Stepwise mutation of a minibinder against UPF0122 protein HER12_01540

The target was UPF0122 protein HER12_01540 from Spiroplasma.

Target sequence: MNSLHLEKVEHYYSLFALYHPLLTDKQQKYFREYFLNNLSLQEIAKSLKVSRNAVSDSLQKTMKLLDEYEKKLHLYKKYQARKKIYDKHLDSQFVLKLQEIDKI

Starting binder sequence: GMTPEEVRFQALEELQRFQRRIRRRYGEEALEELFPAGFEAYQDAKERAEAAGDDEGRAIYRRFQRRLRELAEAYQ

All structures and binding outcomes here are predictions from modelled interfaces, not measurements.

In step 1, the binder mutations Arg8Trp + Phe35Trp left a far weaker predicted binder. Arg8 had formed a salt bridge with target Glu10 and lain against target Leu6, while Phe35 had sat among target Tyr13, Phe16, Ala17 and Leu36. The variant could not be placed reliably, so lost charge pairing and excess bulk were only possible causes. The starting sequence remained the working design.

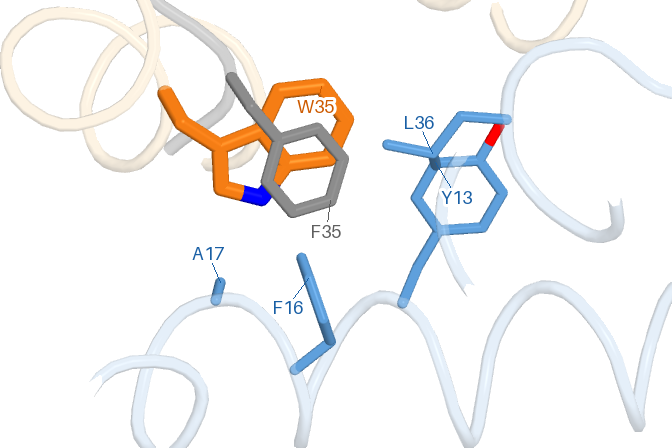
Phe35Trp beside target Tyr13, Phe16, Ala17 and Leu36, with the old side chain gray, the new one orange and target residues blue. Only one of the repeated predictions is pictured each time, with dashes for its possible hydrogen bonds; some don't hold up in repeat predictions, and the text doesn't count them.

In step 2, when Gln16Phe + Gln19Asn was applied to the first helix, predicted binding strengthened greatly. Gln16 had hydrogen-bonded to target Tyr13, whereas the new ring packed against target Met1, Val9, Leu36 and Asn38. Asn19 kept its predecessor's packing against target Leu36 and the hydrogen bond to that residue's backbone, and took over the bond to target Tyr13. Together they probably buried more nonpolar surface without leaving the tyrosine unpaired. This became the working design.

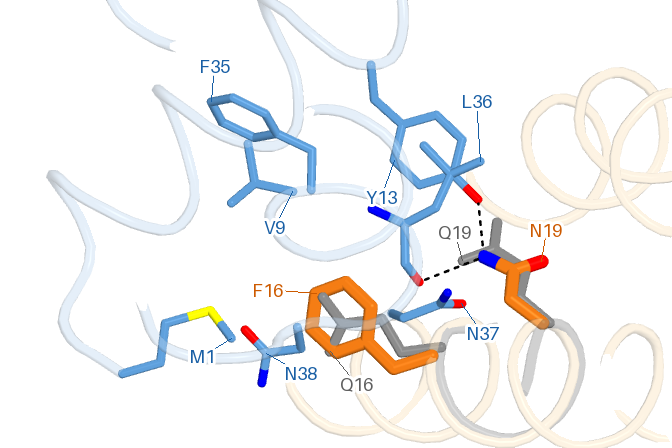
Gln16Phe + Gln19Asn with target Met1, Val9, Tyr13, Leu36 and Asn38.

The change in step 3 was Glu13Val + Phe35Tyr, and the modelled hold on the target was looser. Binder position 13 only grazed target Met1 before and after. Tyr35 retained most of the phenylalanine's contacts but lost the one with target His20, acquired in step 2. An added hydroxyl may have fitted this largely nonpolar patch poorly.

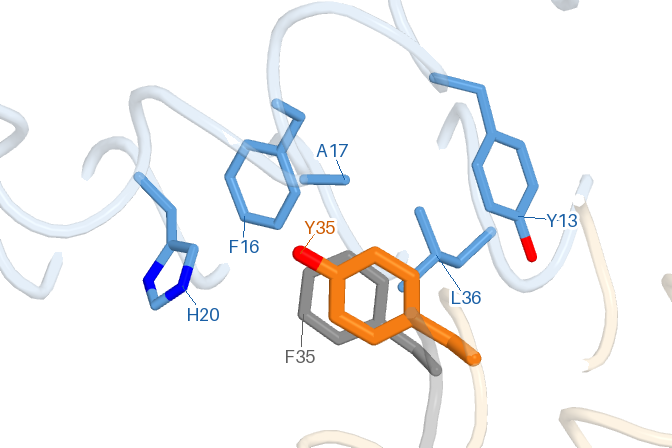
Phe35Tyr with target Tyr13, Phe16, Ala17, His20 and Leu36.

In step 4, Leu12Arg + Phe39Ile in the binder greatly weakened predicted binding. Leu12 had rested against target Met1, Leu6 and Val9, and Phe39, in the second helix, against target Glu10, Tyr13 and Ser14. No dependable arrangement emerged for the variant. Placing a charge among hydrophobic residues and replacing a flat ring with a branched side chain were both plausible liabilities.

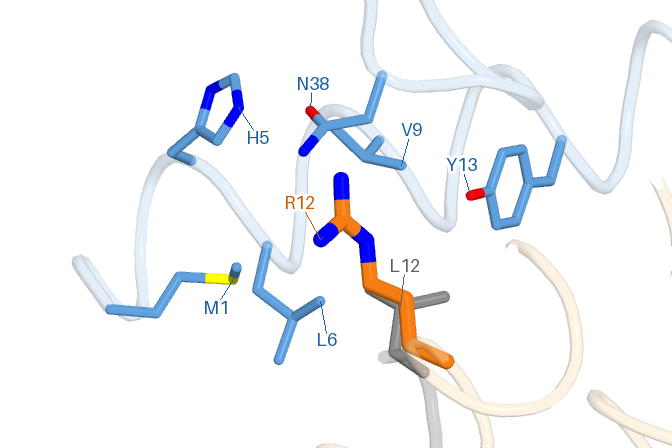
Leu12Arg with target Met1, Leu6, Val9 and Tyr13.

Step 5 assessed Leu12Met + Phe16Asn, and the computed verdict was detrimental. Met12 kept the leucine's contacts and also reached target Tyr13. Asn16 exchanged the ring's packing for a hydrogen bond to that tyrosine, while binder Asn19 lost its bonds to target Tyr13 and Leu36. A polar residue at position 16 may thus have both uncovered nonpolar surface and competed with its neighbour.

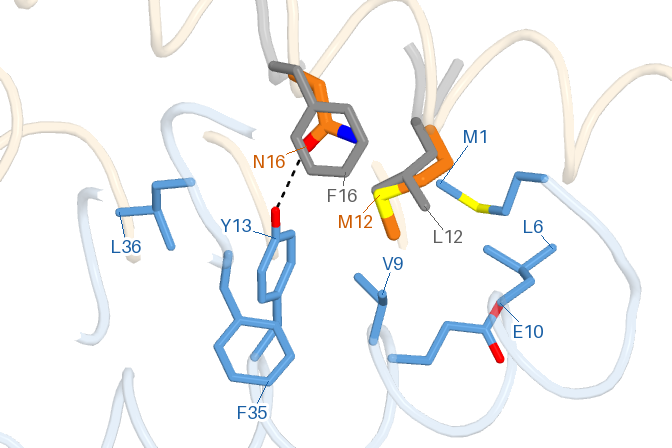
Leu12Met + Phe16Asn with target Met1, Leu6, Val9, Tyr13 and Leu36.

Following Phe16Leu + Asn19Pro in step 6, predicted binding was sharply reduced. Of the ring's partners, Leu16 retained only target Val9. Pro19 still touched target Leu36 but made no hydrogen bonds to the target, and binder Leu12 lost target Met1 and Val9. Proline lacks the backbone amide hydrogen that helices rely on, so it may also have distorted the first helix.

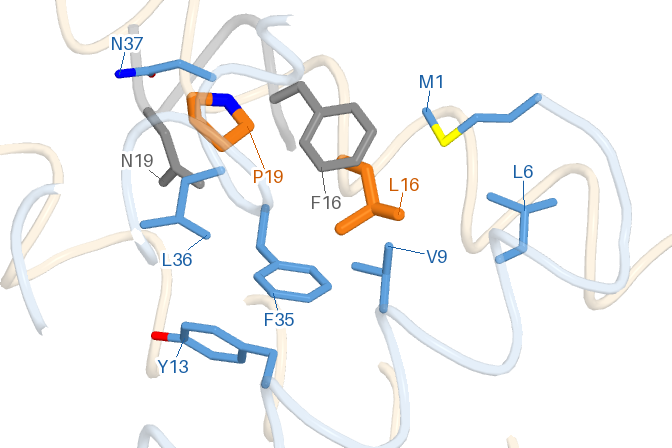
Phe16Leu + Asn19Pro with target Met1, Val9, Tyr13 and Leu36.

In step 7, Arg8Ile + Gln43Leu left the binder much weaker in the prediction. Ile8 could not form the salt bridge to target Glu10 and only brushed target Leu6. Leu43 gave up the glutamine's hydrogen bonds to target Ser14 and Tyr76 and found no lasting contact. Both mutations removed polar interactions, and this step alone could not apportion the cost.

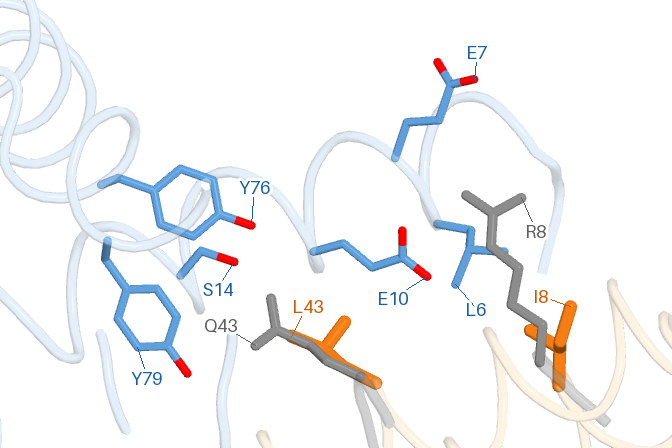
Arg8Ile + Gln43Leu with target Leu6, Glu10, Ser14 and Tyr76.

When Ala41Leu + Gln43Asn was applied to the second helix in step 8, predicted binding strengthened. Binder position 41 made no persistent target contact in either form, and the shorter Asn43 lost the hydrogen bonds to target Ser14 and Tyr76, so the contacts did not explain the gain. Those bonds appeared dispensable, which made Arg8 the likelier loss in step 7. This variant became the working design.

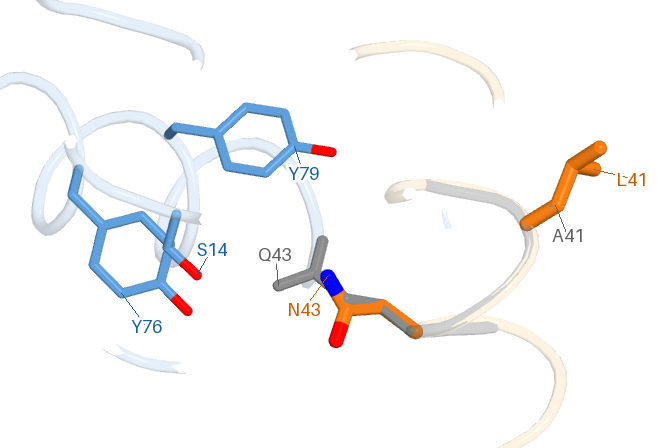
Ala41Leu + Gln43Asn with target Ser14, Tyr76 and Tyr79.

The change in step 9 was Glu28Arg + Phe39Ile, and the expected hold was far looser. Binder Glu28 had formed salt bridges with target Lys29 and Arg32, although it also lay near target Glu33. The variant's placement was uncertain. Reversing the charge may have repelled the two basic residues, and isoleucine may have been a poor substitute for the ring against target Tyr13.

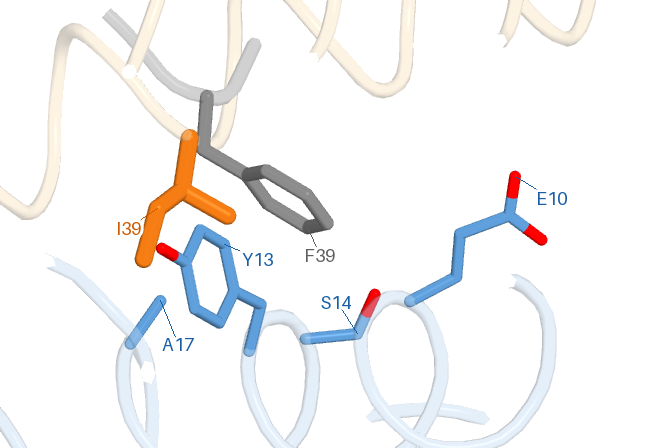
Phe39Ile with target Glu10, Tyr13, Ser14 and Ala17.

In step 10, Glu13Gly + Phe16Leu in the binder markedly weakened modelled binding. Gly13 lost the glutamate's contact with target Met1, and Leu16 reached target Leu36 and Asn38 but no longer Met1 or Val9. Coverage of the target's amino-terminal end therefore shrank, and the flexibility of glycine may also have destabilized the first helix.

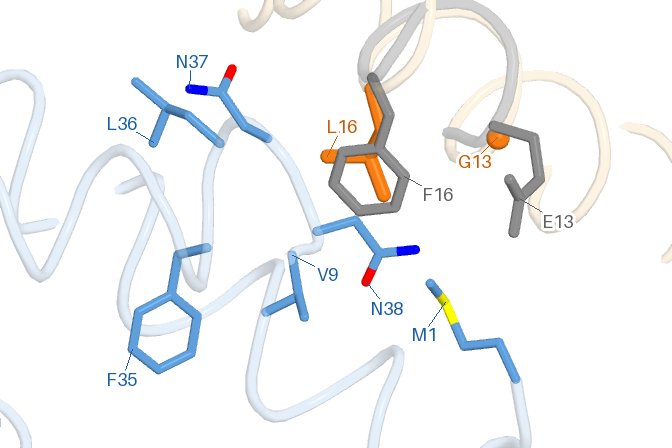
Glu13Gly + Phe16Leu with target Met1, Val9, Leu36 and Asn38.

Step 11 assessed Glu13Ile + Phe16Ser, which was predicted to be detrimental. Ile13 did not maintain contact with target Met1, and the small, polar Ser16 merely skimmed target Leu36, Asn37 and Asn38. Loss of the ring's packing was a likely cause, although the contacts did not show why the penalty was milder than in step 10.

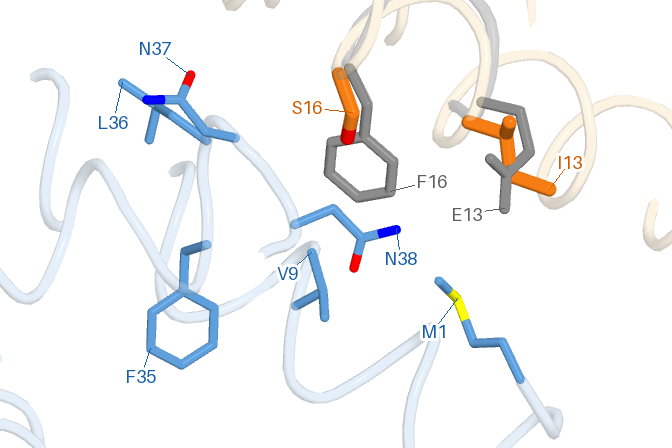
Glu13Ile + Phe16Ser with target Met1, Val9, Leu36, Asn37 and Asn38.

Following Phe16Leu + Glu47Asp in step 12, computed binding was reduced. Here Leu16 kept all the ring's partners and added target Tyr13, while Asp47 preserved the salt bridge to target Lys83 and stayed near target Asp87. These contacts offered no clear explanation. Elsewhere, binder Arg8, Phe9 and Leu12 lost target Leu6, Asn2 and Met1, respectively, as other contacts formed, suggesting a less favorable seating of the first helix.

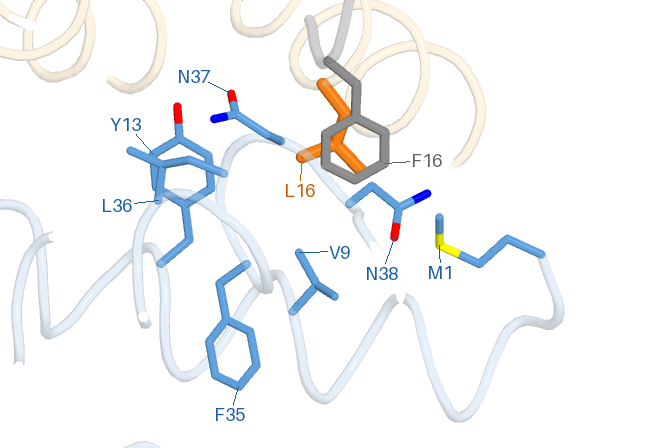
Phe16Leu with target Met1, Val9, Tyr13, Leu36 and Asn38.

In step 13, Glu13Gln + Phe35Val gave a much weaker predicted binder. Gln13 made only glancing contact with target Met1 and Asn38. Val35 still met target Phe16, Ala17 and Leu36 but lost target Tyr13 and His20, probably because valine was too short to span the patch that the ring had filled.

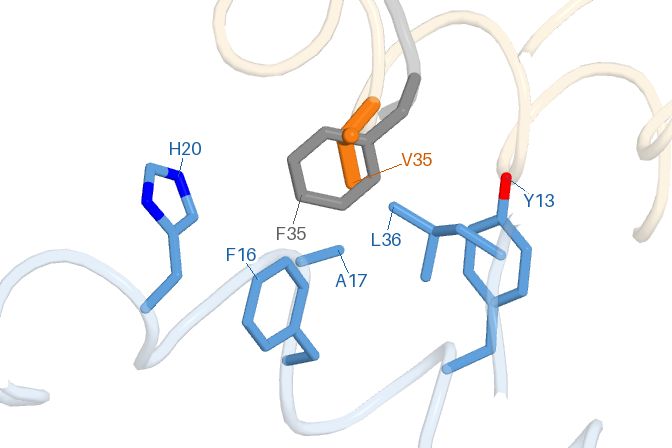
Phe35Val with target Tyr13, Phe16, Ala17, His20 and Leu36.

When Phe16Leu + Phe39Ile was applied in step 14, predicted binding weakened severely. The pair removed a ring from each of two binder helices, one that had lain by target Val9 and Leu36 and another by target Tyr13 and Ser14. With no trustworthy model of the complex, new contacts could not be assigned, but hydrophobic character alone seemed insufficient to replace both rings.

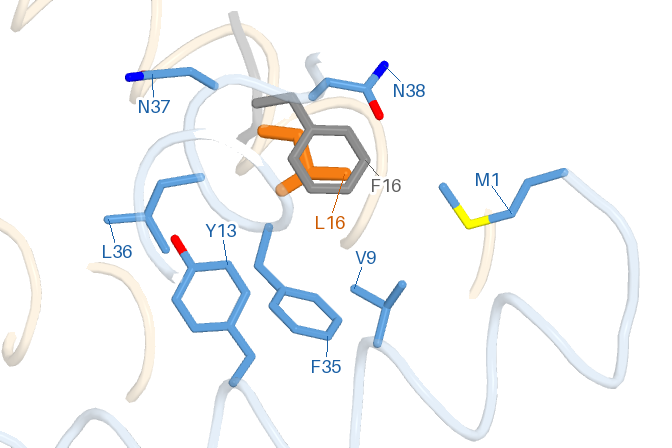
Phe16Leu with target Met1, Val9, Tyr13, Leu36 and Asn38.

The change in step 15 was Arg8Tyr + Phe16Val, and the computed hold was much looser. Again the binder could not be positioned with confidence. Tyrosine lacked the charge that had paired with target Glu10, and valine presumably lacked the reach to link target Met1 and Val9 with target Leu36 and Asn38.

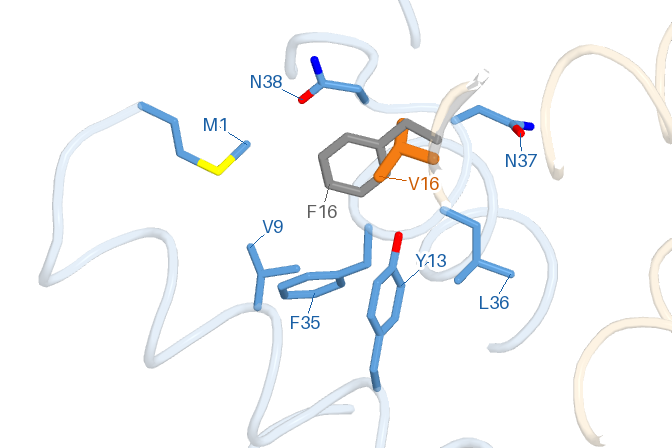
Phe16Val with target Met1, Val9, Leu36 and Asn38.

In step 16, Arg8Tyr + Phe16Leu in the binder greatly weakened expected binding. Tyr8 lay against target Glu10 and hydrogen-bonded to it in place of the salt bridge. Leu16 kept only target Leu36 and Asn38, and binder Leu12 also lost target Met1 and Val9. The new hydrogen bond apparently did not offset the missing charge pair and thinner hydrophobic packing.

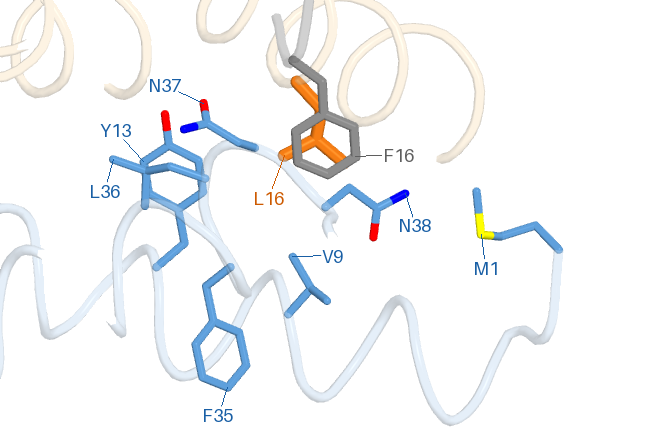
Phe16Leu with target Met1, Val9, Leu36 and Asn38.

Step 17 assessed Arg8Lys + Glu47Arg, and the predicted verdict was strongly detrimental. Although still positive, Lys8 scarcely reached target Leu6 and Glu10, suggesting that the length and branched head of arginine mattered. Arg47 was no longer in conflict with target Asp87, but it replaced the salt bridge to target Lys83 with a probable repulsion.

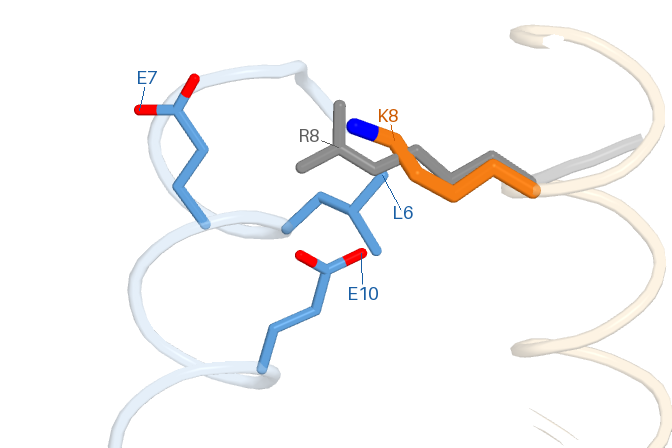
Arg8Lys with target Leu6, Glu7 and Glu10.

Following Phe35Trp + Phe39Leu in step 18, modelled binding was greatly reduced. Trp35 touched the same target residues as the phenylalanine, whereas Leu39 kept target Tyr13 but lost Glu10 and Ser14. Binder Glu28 also lost its salt bridge to target Arg32. Reduced packing at position 39 was a plausible cause, though crowding by the larger tryptophan could not be excluded.

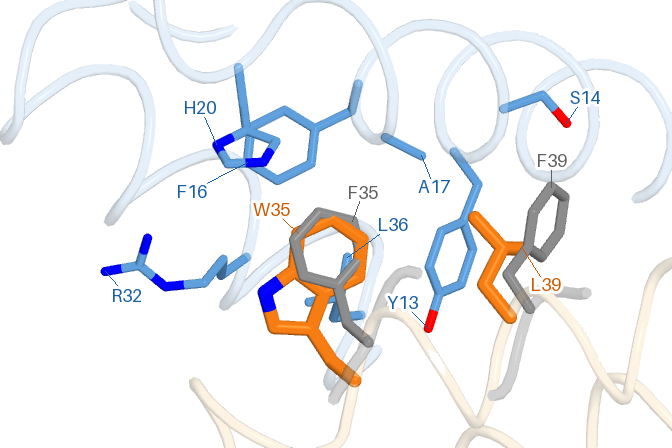
Phe35Trp + Phe39Leu with target Tyr13, Ser14, Phe16, His20, Arg32 and Leu36.

In step 19, Arg8Lys + Phe39Met left a far weaker predicted binder. Lys8 lay against target Leu6 but again formed no salt bridge with target Glu10. Met39 retained target Glu10 and Tyr13 but lost Ser14. Preserving charge and hydrophobicity without the original side-chain shapes appeared not to be enough.

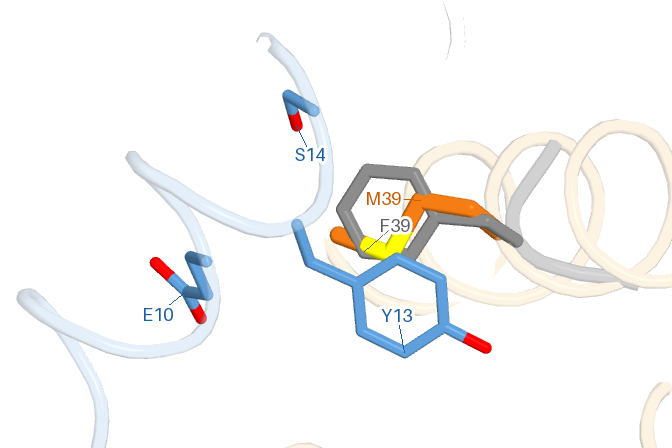
Phe39Met with target Glu10, Tyr13 and Ser14.

The best design overall was the working design from step 8, carrying Gln16Phe + Gln19Asn + Ala41Leu + Gln43Asn. It was predicted to bind far better than the starting sequence, and its interface was modelled with confidence.

Final binder sequence: GMTPEEVRFQALEELFRFNRRIRRRYGEEALEELFPAGFELYNDAKERAEAAGDDEGRAIYRRFQRRLRELAEAYQ

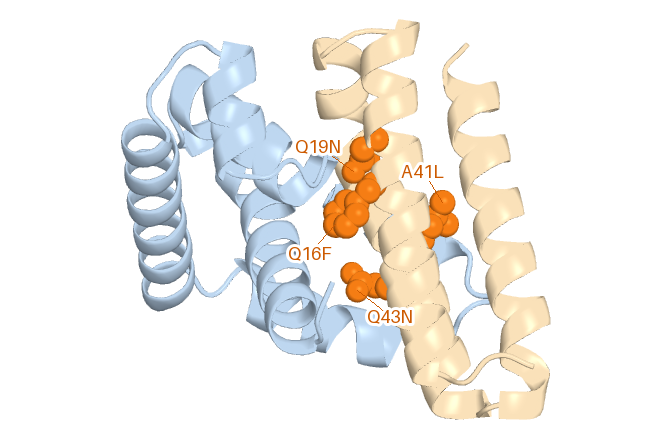
The whole final complex, with the target pale blue, the binder pale orange and the side chains that differ from the start as orange spheres.

Because mutations were always made in pairs, preferences at single positions remained inferences. On the binder's first helix, the predictions favored arginine at position 8 to pair with target Glu10, a nonpolar Leu12 against target Met1, Leu6 and Val9, phenylalanine at 16 to extend that packing to target Leu36, and asparagine at 19 to hydrogen-bond with target Tyr13 and the Leu36 backbone. On the second helix, they favored phenylalanines at 35 and 39 around target Tyr13, with glutamate at 28 facing target Lys29 and Arg32 and at 47 facing target Lys83. Binder Tyr42 and Lys46 also engaged target Glu10 but were never varied, while Leu41 and Asn43 were favored together despite making no lasting target contact. The predictions disfavored variants that replaced the phenylalanines at 16, 35 or 39, exchanged Arg8 even for lysine, reversed the charge at 28 or 47, put a charge at 12, or introduced glycine or proline into the first helix.